Q: The target is a ferroxidase, or one domain of it, from a fungus of uncertain classification. The binder is an antibody Fv.

Target: MSIGEYHQCSDETLDLIVENLEAIGDETEIDGFDVEYSQGVMTLKLGAHGTYVINKQPPNQQIWLSSPKSGPKRYDYDKESNKWFYHRDNHTLDGLLNEELSEALGQPIDVLAH

Starting design: VH: QVQLQESGPGLVKPSETLSLTCTVSGFSVSNYALHWVRQAPGKGLEWLGVIEFSGKTYYNTPFTSRLTISVDTSKNQFSLKLSSVTAADTAVYYCARIYQGAFAHWGQGTLVTVSS VL: EIVLTQSPDFQSVTPKEKVTITCRASQSVDDVLHWYQQKPDQSPKLLIKHADELQSGIPSRFSGSGSGTDFTLTINSLEAEDAATYYCQQNEYLPYTFGQGTKLEIK

A model of the two together, with the target as the first chain:
């Protein structure tokens, strides 16, 4: 994948995640909910549940996640499925975020909802 | 709350096909790898195979010709079919998921007996 | 295929004693070795992941150590509820494999 294609795919994914998390933040009553995204680094604060960091890693053409619940993950892009996946744990980025955030917020979450 | 539950016939005749379903909740079958593990009565655990999020499968060597693992994303289920069964296939069958690198989530298991 | 050999196969133990179970891999599995507890008629329950990481909700009397080929599960003060069969398992290499199991009974 070219570096230009990497930035397009990763930016599309992270921009959509930020948009959906901002919408959730506007509706939630959880103290300490905050999302910021700047220069390829997303910080999601969930108050007592901790802080997620999600960042682009251009040298590896990956998206990196630090989950306060499940630890660090490094996602590769699969062009065929249009999904970011983690080889070692055999899951997708949106699958992990949806599961962990739904549990933390007590409601169904889809970070890639349109 | 992540949950997995096996279902299927408890009795299968020799030479027929053993067919089981795992119904899951708390996550989507399209986002995770899903595994089958079995345990013959009084014996240890045996890993059978996996279906990855992409639909790609890997089977343990003794089962490559007889085992099929598949998914139904619309029902949030995945399935096992084991053909040409014998008494040696009598076991408790578990569906399981890896989370944080290990098998953190298991179904309750279902006993399948292969007998005439 | 990676063979995991547990020792002992069986042990009868007194409450409050320290119990040690070993697992030896036929090849290095780095730290990708996990421990499970199974009671009769129950599913396996994850105790320790990646050799030494205690699973959420598991009592602190359980601990694990090791890397490469030699691994140990320790129960530091055995309780009656710990009577069960214990399995090690690796998923560094396909096919995934389990040890043969170690059955603990209470005297």
């Amino acid at each position: 994948m070219s570096i230009g294609e990497y930035h397009q795919c990763s930016d599309e994914t992270l921009d959509l995640i930020v948009e959906n998390l901002e919408a959730i933040g506007d509706e939630t009553e959880i103290d300490g909910f905050d999302v910021e995204y700047s220069q390829g680094v997303m910080t999601l604060k969930l108050g007592a549940h901790g802080t997620y960091v999600i960042n682009k890693q251009p040298p590896n053409q990956q998206i990196w996640l630090s989950s306060p619940k499940s630890g660090p993950k490094r996602y590769d892009y699969d062009k065929e499925s249009n999904k970011w996946f983690y080889h070692r744990d055999n899951h997708t980025l949106d699958g992990l975020l949806n599961e962990e955030l739904s549990e933390a917020l007590g409601q169904p979450i889809d970070v890639l909802a349109h | 709350q992540v949950q997995l539950q096996e279902s299927g016939p408890g009795l299968v005749k020799p030479s027929e096909t053993l067919s089981l379903t795992c119904t899951v909740s708390g996550f989507s079958v399209s986002n995770y790898a899903l595994h089958w593990v079995r345990q013959a009565p009084g014996k240890g655990l045996e890993w059978l195979g996996v279906i990855e999020f992409s639909g790609k499968t890997y089977y343990n060597t003794p089962f490559t010709s007889r085992l099929t693992i598949s998914v139904d994303t619309s029902k949030n289920q995945f399935s096992l079919k084991l053909s040409s069964v014998t008494a040696a296939d009598t076991a408790v069958y578990y569906c399981a998921r890896i989370y944080q690198g290990a098998f953190a989530h298991w179904g309750q298991g279902t006993l399948v007996t292969v007998s005439s | 295929e990676i063979v995991l050999t547990q020792s002992p196969d069986f042990q009868s133990v007194t409450p409050k004693e320290k119990v040690t179970i070993t697992c030896r891999a036929s090849q290095s599995v780095d730290d990708v070795l996990h421990w499970y507890q199974q009671k009769p008629d129950q599913s396996p329950k994850l105790l320790i992941k990646h050799a030494d990481e205690l699973q959420s909700g598991i009592p602190s009397r359980f601990s694990g150590s090791g890397s490469g080929t030699d691994f140990t599960l320790t129960i530091n003060s055995l309780e009656a509820e710990d009577a069960a069969t214990y399995y090690c398992q690796q998923n560094e290499y396909l096919p995934y494999t389990f040890g043969q199991g170690t059955k603990l009974e209470i005297k």

What is the site like?

A: It spans target strand residues including Lys73, Lys83, Phe85 and Asn90 to Thr92, helical residues from Asp94 to Glu100, and loops carrying Ser70 and Arg88. All structures and outcomes here are computational predictions, with no assay behind them. Numbering runs sequentially along each chain rather than following an antibody scheme.

Q: Round 1 puts leucine in place of heavy-chain Arg97, which forms a salt bridge from CDR-H3 to target Glu99. What does that do to the strength of the complex?

A: It is predicted to weaken it greatly, and no reliable pose emerges. Leucine cannot pair with a carboxylate, which probably explains the loss.

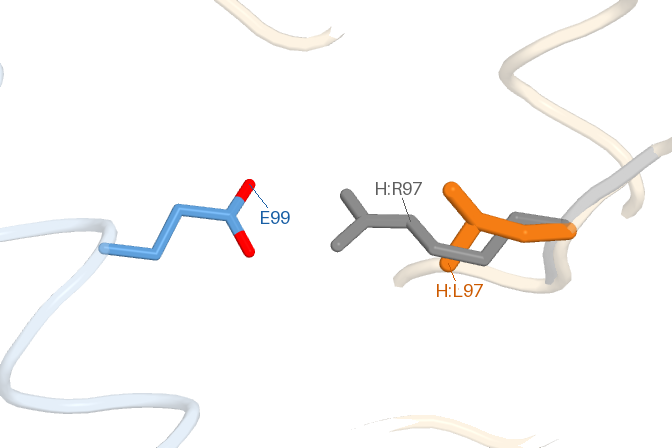
Leucine in place of heavy-chain Arg97, overlaid on the earlier pose near target Glu99, with the old side chain gray, the new orange and the target blue. Only one of the repeated predictions is pictured each time, with dashes for its possible hydrogen bonds; the description keeps to bonds found in a majority of the models.

Q: Round 2 tries threonine in place of heavy-chain Asn31. This CDR-H1 residue touches target Gly95 and hydrogen-bonds to Thr92 through both backbone and side chain. Does the target get a stronger partner?

A: No, a much weaker one is predicted. The backbone bond and packing survive, but the side-chain bond goes, perhaps because threonine's hydroxyl has too little reach.

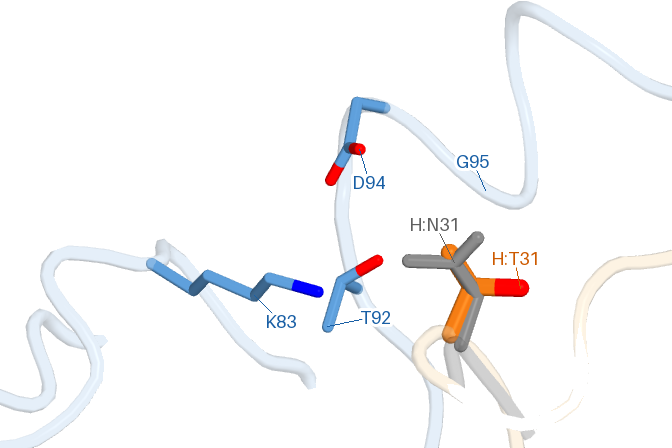
Threonine in place of heavy-chain Asn31, near target Thr92 and Gly95.

Q: Round 3 has tyrosine in place of heavy-chain Arg97, the partner of target Glu99. Describe how it binds compared with the running best.

A: Far more weakly, by prediction, with no dependable placement. Tyrosine can donate a hydrogen bond, but that apparently cannot replace arginine's charged group.

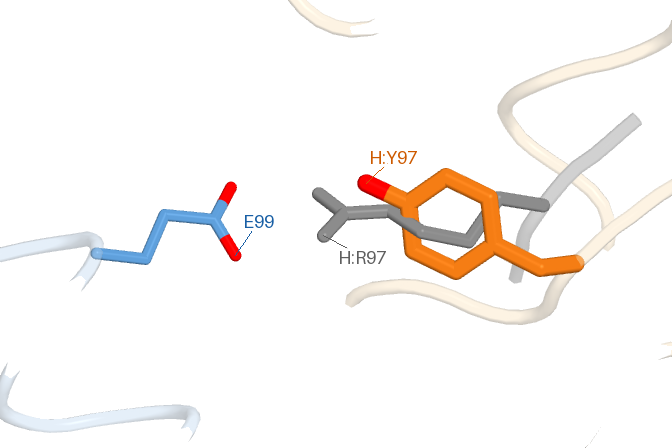
Tyrosine in place of heavy-chain Arg97, near target Glu99.

Q: Round 4 puts arginine in place of heavy-chain Asn31, against target Thr92 and Gly95. In which direction does binding move, if any?

A: Sharply downward in the prediction, and the pose is uncertain. Arginine may be too long for a spot where the two backbones meet.

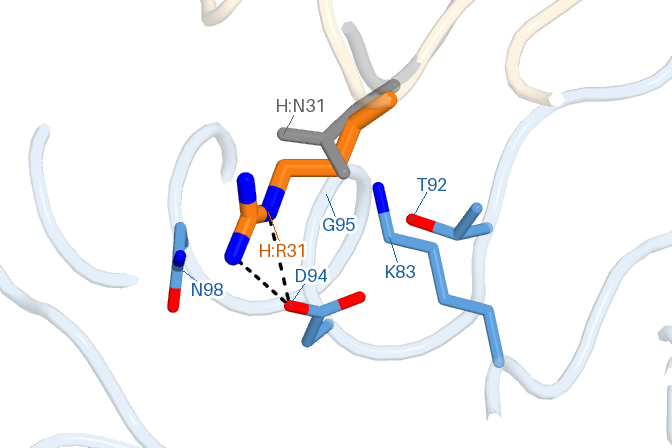
Arginine in place of heavy-chain Asn31, near target Lys83, Thr92 and Asp94.

Q: Round 5 tries methionine in place of heavy-chain Asn31, at the same contact with target Thr92. Is that an improvement?

A: No, a large predicted regression. Methionine keeps the backbone bond and rests against target Asp94 and Gly95, but the side-chain bond disappears, as does heavy-chain Ser30's bond to target Lys83. New contacts with target Ser70, Arg88 and Asp89 seem not to compensate.

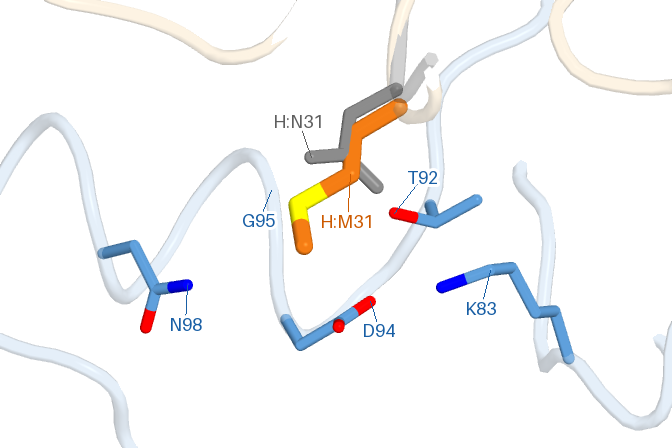
Methionine in place of heavy-chain Asn31, near target Thr92, Asp94 and Gly95.

Q: Round 6 combines aspartate in place of heavy-chain Asn31, isoleucine in place of heavy-chain Glu52 and leucine in place of light-chain Val32. The originals respectively bond to target Thr92, graze Asn90 and graze Arg88. What happens to the complex?

A: It is predicted to weaken greatly. With no trustworthy pose, contacts cannot show which substitution is responsible.

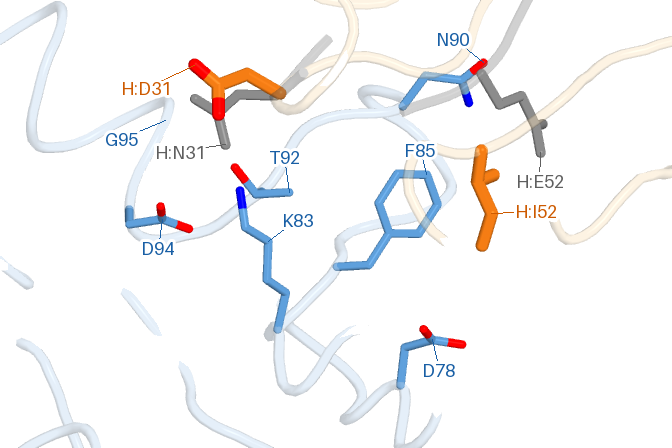
Aspartate and isoleucine in place of heavy-chain Asn31 and Glu52, near target Asn90 and Thr92.

Q: Round 7 puts phenylalanine in place of heavy-chain Tyr32, which lies against target His91 and Gly95 and hydrogen-bonds to Glu99. Is this a stronger partner?

A: Yes, a much stronger one by prediction, and it replaces the starting design as the running best. The ring keeps its packing without the hydrogen bond. Heavy-chain Asn31 gains a bond to target Asp94, while heavy-chain Ala33 loses its packing against target Asn90. Possibly the hydroxyl costs more to strip of water than its bond repays, or its removal lets the loop settle better.

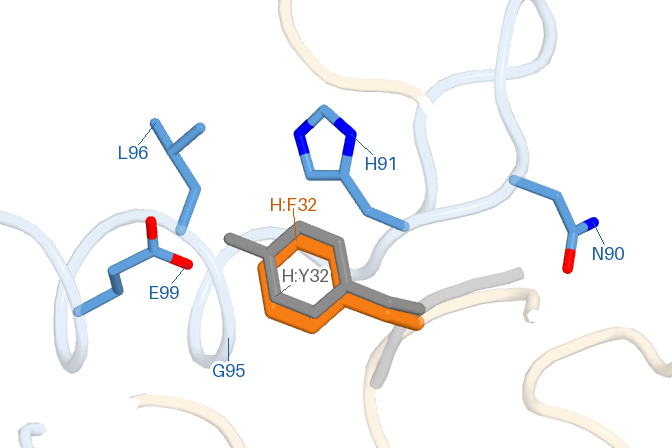
Phenylalanine in place of heavy-chain Tyr32, near target His91, Gly95 and Glu99.

Q: Round 8 has tryptophan, leucine and aspartate in place of heavy-chain Phe32, Phe53 and Arg97. These respectively meet target His91, a patch around Phe85, and Glu99. How does the variant bind?

A: Far more weakly than the running best, as modelled, with no settled pose. Aspartate could repel target Glu99, though either ring substitution may also hurt.

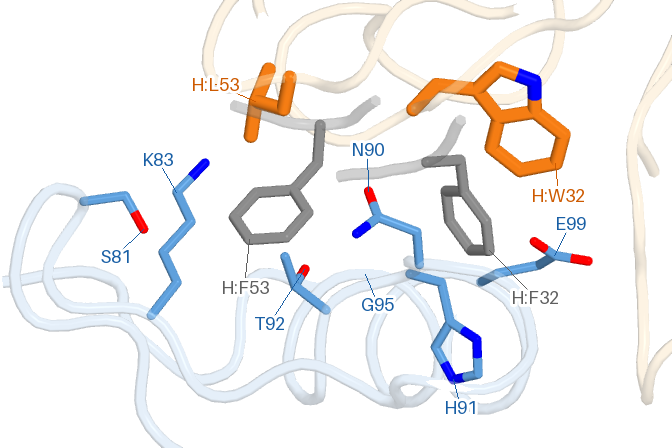
Tryptophan and leucine in place of heavy-chain Phe32 and Phe53, overlaid on the earlier pose near target Lys83 and His91.

Q: Round 9 puts valine, tryptophan and phenylalanine in place of heavy-chain Ala33, Phe53 and Tyr99. The first two bond through their backbones to target Asn90, and the tyrosine bonds to target Glu100. Which way does binding go?

A: Steeply downward in the prediction. All three bonds give way to packing alone. Their loss probably outweighs new links from heavy-chain Gln100 to target Glu100 and from light-chain Glu92 to target Arg88.

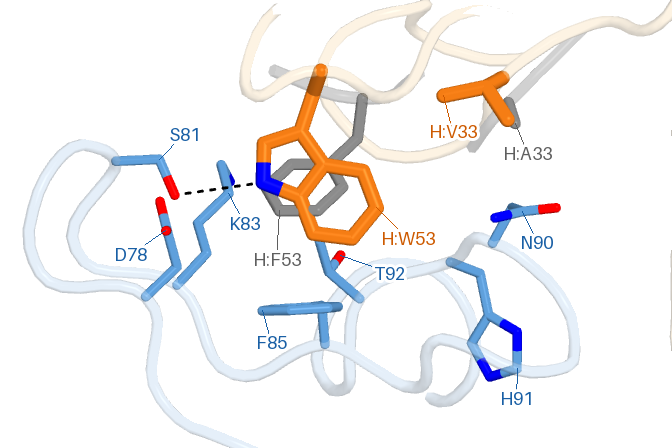
Valine and tryptophan in place of heavy-chain Ala33 and Phe53, near target Phe85 and Asn90.

Q: Round 10 uses leucine and histidine in place of heavy-chain Ser30 and Arg97, partners of target Lys83 and Glu99. It adds tyrosine in place of light-chain Val32, which brushes target Arg88. Does binding improve?

A: No, predicted binding regresses badly, leaving the pose unresolved. Mostly neutral histidine may forfeit the salt bridge, but its effect is not isolated.

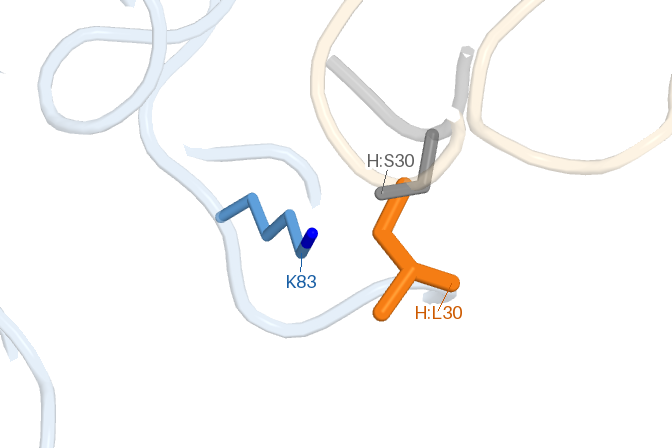
Leucine in place of heavy-chain Ser30, near target Lys83.

Q: Round 11 has glutamine and tyrosine in place of heavy-chain Phe32 and Gln100, and tryptophan in place of light-chain Val32. The originals respectively touch target His91 and Gly95, Ser70, and, faintly, Arg88. What does this do to the complex?

A: It weakens it markedly in the prediction. Glutamine bonds to target Asp89's backbone, tyrosine contacts target Ser70 and Lys73, and tryptophan meets target Arg88, which also pairs with light-chain Glu92. Losing the phenylalanine ring may cost more than these contacts supply.

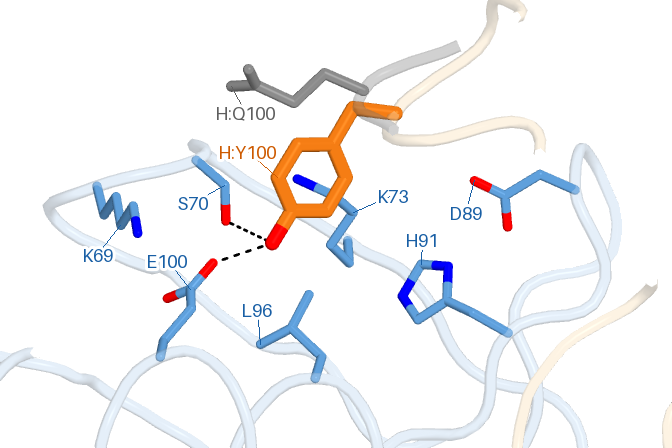
Tyrosine in place of heavy-chain Gln100, near target Ser70 and Lys73.

Q: Round 12 puts aspartate in place of both heavy-chain Asn31 and Gln100, and leucine in place of light-chain Val32. The asparagine bonds to target Thr92 and Asp94, the glutamine touches Ser70, and the valine skims Arg88. Does the target gain a stronger partner?

A: Yes, a stronger one is predicted, and all three substitutions enter the running best. Heavy-chain Asp31 keeps both bonds to target Thr92 and forms a salt bridge with Lys83, despite the like charge of nearby Asp94. Heavy-chain Asp100 pairs with target Lys73. Light-chain Leu32 lies against target Arg88, which gains a salt bridge to light-chain Glu92.

Matching these positive charges probably helps, though no substitution earns sole credit. Two also appear in round 6, casting suspicion on that round's isoleucine, but the designs differ elsewhere too.

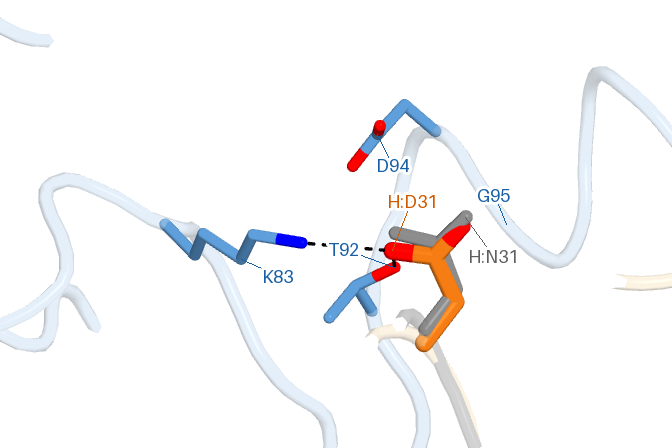
Aspartate in place of heavy-chain Asn31, near target Lys83, Thr92 and Asp94.

Q: Round 13 has asparagine in place of heavy-chain Phe32 and Ile98, which touch target His91 and Asp89 respectively. It adds glutamate in place of heavy-chain Tyr99, which contacts target Lys69, Ser70 and Glu100. Describe its binding.

A: It is expected to bind far more weakly, and cannot be placed reliably. Lost nonpolar packing and repulsion from target Glu100 are both plausible causes.

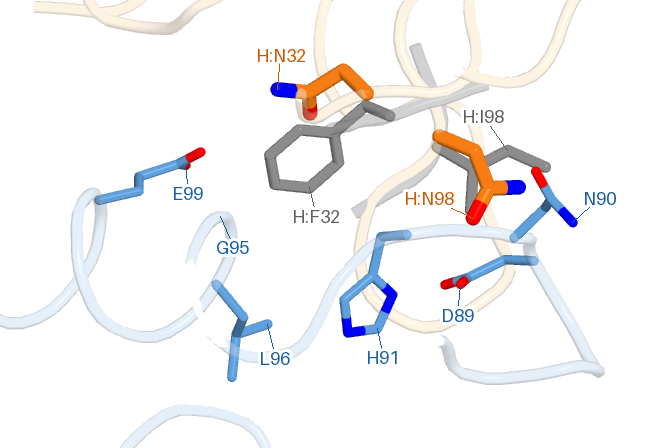
Asparagine in place of heavy-chain Phe32 and Ile98, overlaid on the earlier pose near target Asp89 and His91.

Q: Round 14 puts tyrosine in place of heavy-chain Ser30 and Phe53, and lysine in place of heavy-chain Arg97. They bond to target Lys83, Asn90 and Glu99 respectively. Indicate the direction of any change.

A: Predicted binding goes far downward. Lysine keeps the salt bridge, but neither tyrosine retains the backbone bond, and light-chain Glu92 loses its pairing with target Arg88. Those losses may matter more than heavy-chain Glu52's new bond to target Asn90.

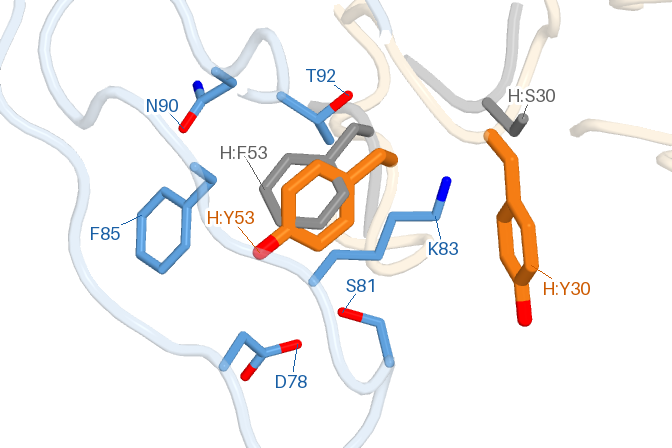
Tyrosine in place of heavy-chain Ser30 and Phe53, near target Lys83, Phe85 and Asn90.

Q: Round 15 tries isoleucine and tryptophan in place of heavy-chain Ala33 and Phe53, both bonded to target Asn90. It adds methionine in place of light-chain Asn91, which has no lasting target contact. Is it an improvement?

A: No, a large computed regression. Both bonds vanish, methionine only grazes target Arg88, and heavy-chain Val2 and Ser30 and light-chain Leu32 lose contacts. As in round 9, extra bulk may push the backbones away from target Asn90.

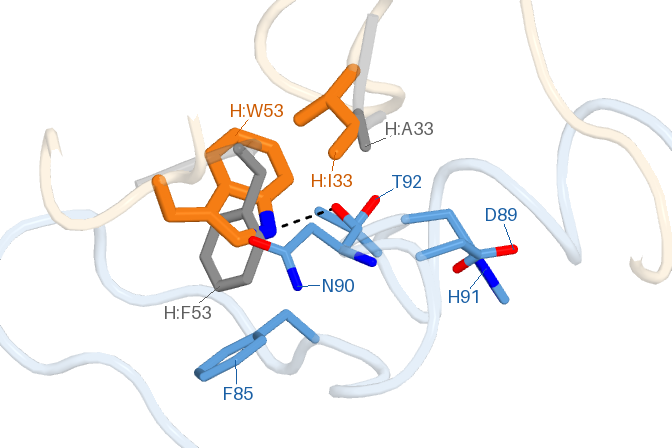
Isoleucine and tryptophan in place of heavy-chain Ala33 and Phe53, near target Phe85 and Asn90, with the old binder overlaid on the new pose.

Q: Round 16 has tyrosine and glutamate in place of heavy-chain Phe32 and Asp100, and aspartate in place of light-chain Glu92. The ring touches target His91, and the acids pair with target Lys73 and Arg88. What happens to the strength of the complex?

A: It falls greatly in the prediction. Tyrosine regains its bond to target Glu99, but both salt bridges go, along with light-chain Leu32's packing. Charge is unchanged, so side-chain length may matter, alongside the reversal of round 7.

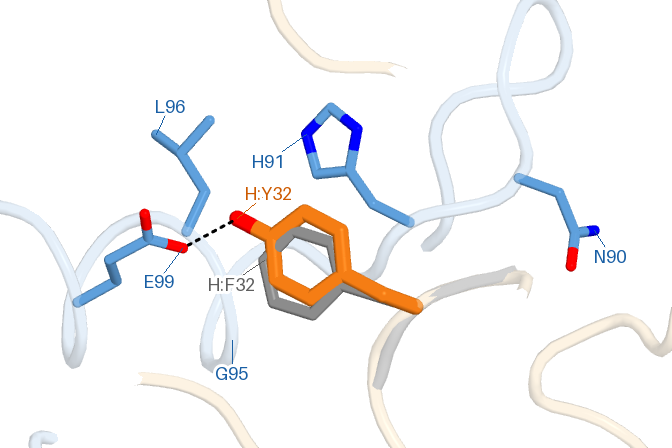
Tyrosine in place of heavy-chain Phe32, near target His91 and Glu99.

Q: Round 17 repeats tyrosine in place of heavy-chain Phe32 and aspartate in place of light-chain Glu92. It adds leucine in place of heavy-chain Glu52, which rests against target Asn90. Is this partner stronger?

A: No, it is predicted to be weaker. Leucine preserves that packing and tyrosine bonds to target Glu99, but the bridge to target Arg88 is lost again. The shorter acid and restored hydroxyl are the likely costs.

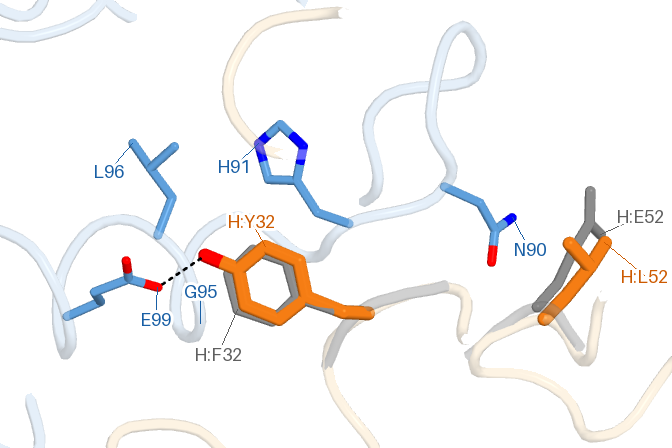
Tyrosine and leucine in place of heavy-chain Phe32 and Glu52, near target Asn90, His91 and Glu99.

Q: Round 18 puts leucine, arginine and proline in place of heavy-chain Glu52, Gly55 and Asp100. The glutamate touches target Asn90, the glycine has no consistent contact, and the aspartate pairs with target Lys73. How does it bind?

A: More weakly than the running best, as modelled. Leucine keeps its packing, arginine finds no steady partner, and proline merely brushes target Asp89, to which heavy-chain Gly101 now bonds. Losing the salt bridge and the backbone bonds of heavy-chain Ser30 and Ala33 probably contributes.

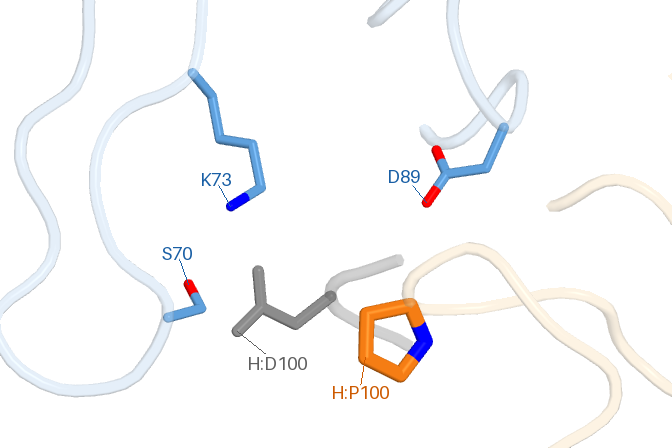
Proline in place of heavy-chain Asp100, near target Ser70, Lys73 and Asp89.

Q: Which design is best overall?

A: The one from round 12, with a confidently modelled interface and far better predicted binding than the start. It carries heavy-chain Asp31, Phe32 and Asp100, and light-chain Leu32.

Final design: VH: QVQLQESGPGLVKPSETLSLTCTVSGFSVSDFALHWVRQAPGKGLEWLGVIEFSGKTYYNTPFTSRLTISVDTSKNQFSLKLSSVTAADTAVYYCARIYDGAFAHWGQGTLVTVSS VL: EIVLTQSPDFQSVTPKEKVTITCRASQSVDDLLHWYQQKPDQSPKLLIKHADELQSGIPSRFSGSGSGTDFTLTINSLEAEDAATYYCQQNEYLPYTFGQGTKLEIK

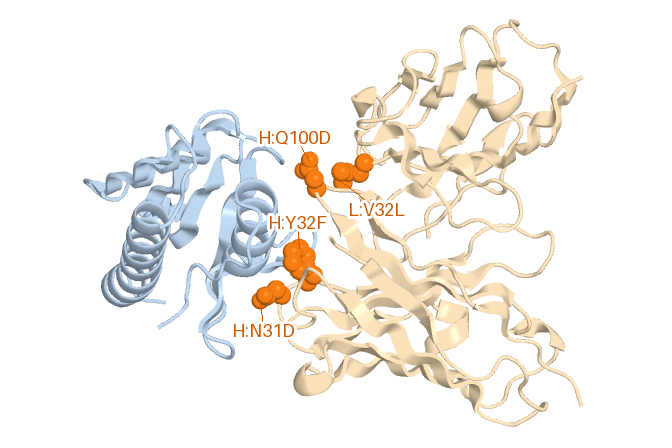
The whole final complex, with the target pale blue, the binder pale orange and the substituted side chains as orange spheres.

Q: What does this target want from a binder?

A: The predictions favor a CDR-H1 backbone bonded to target Asn90 and Thr92. On the heavy chain, that suggests a short hydrogen-bonding residue at 31, aspartate or asparagine, then phenylalanine at 32 and small alanine at 33. They also favor keeping heavy-chain Ser30 by target Lys83, heavy-chain Phe53 against target Phe85, and heavy-chain Tyr99 bonded to target Glu100.

Around that core, they favor complementary charges of suitable length. Heavy-chain Arg97, Asp31 and Asp100 pair with target Glu99, Lys83 and Lys73, while light-chain Glu92 pairs with target Arg88 and light-chain Leu32 packs against it.

They disfavor uncharged replacements for heavy-chain Arg97, and threonine or long side chains at heavy-chain 31. Extra bulk at heavy-chain 33 and 53 and resized acids in the salt bridges also look unfavorable, though that evidence comes only from combined substitutions.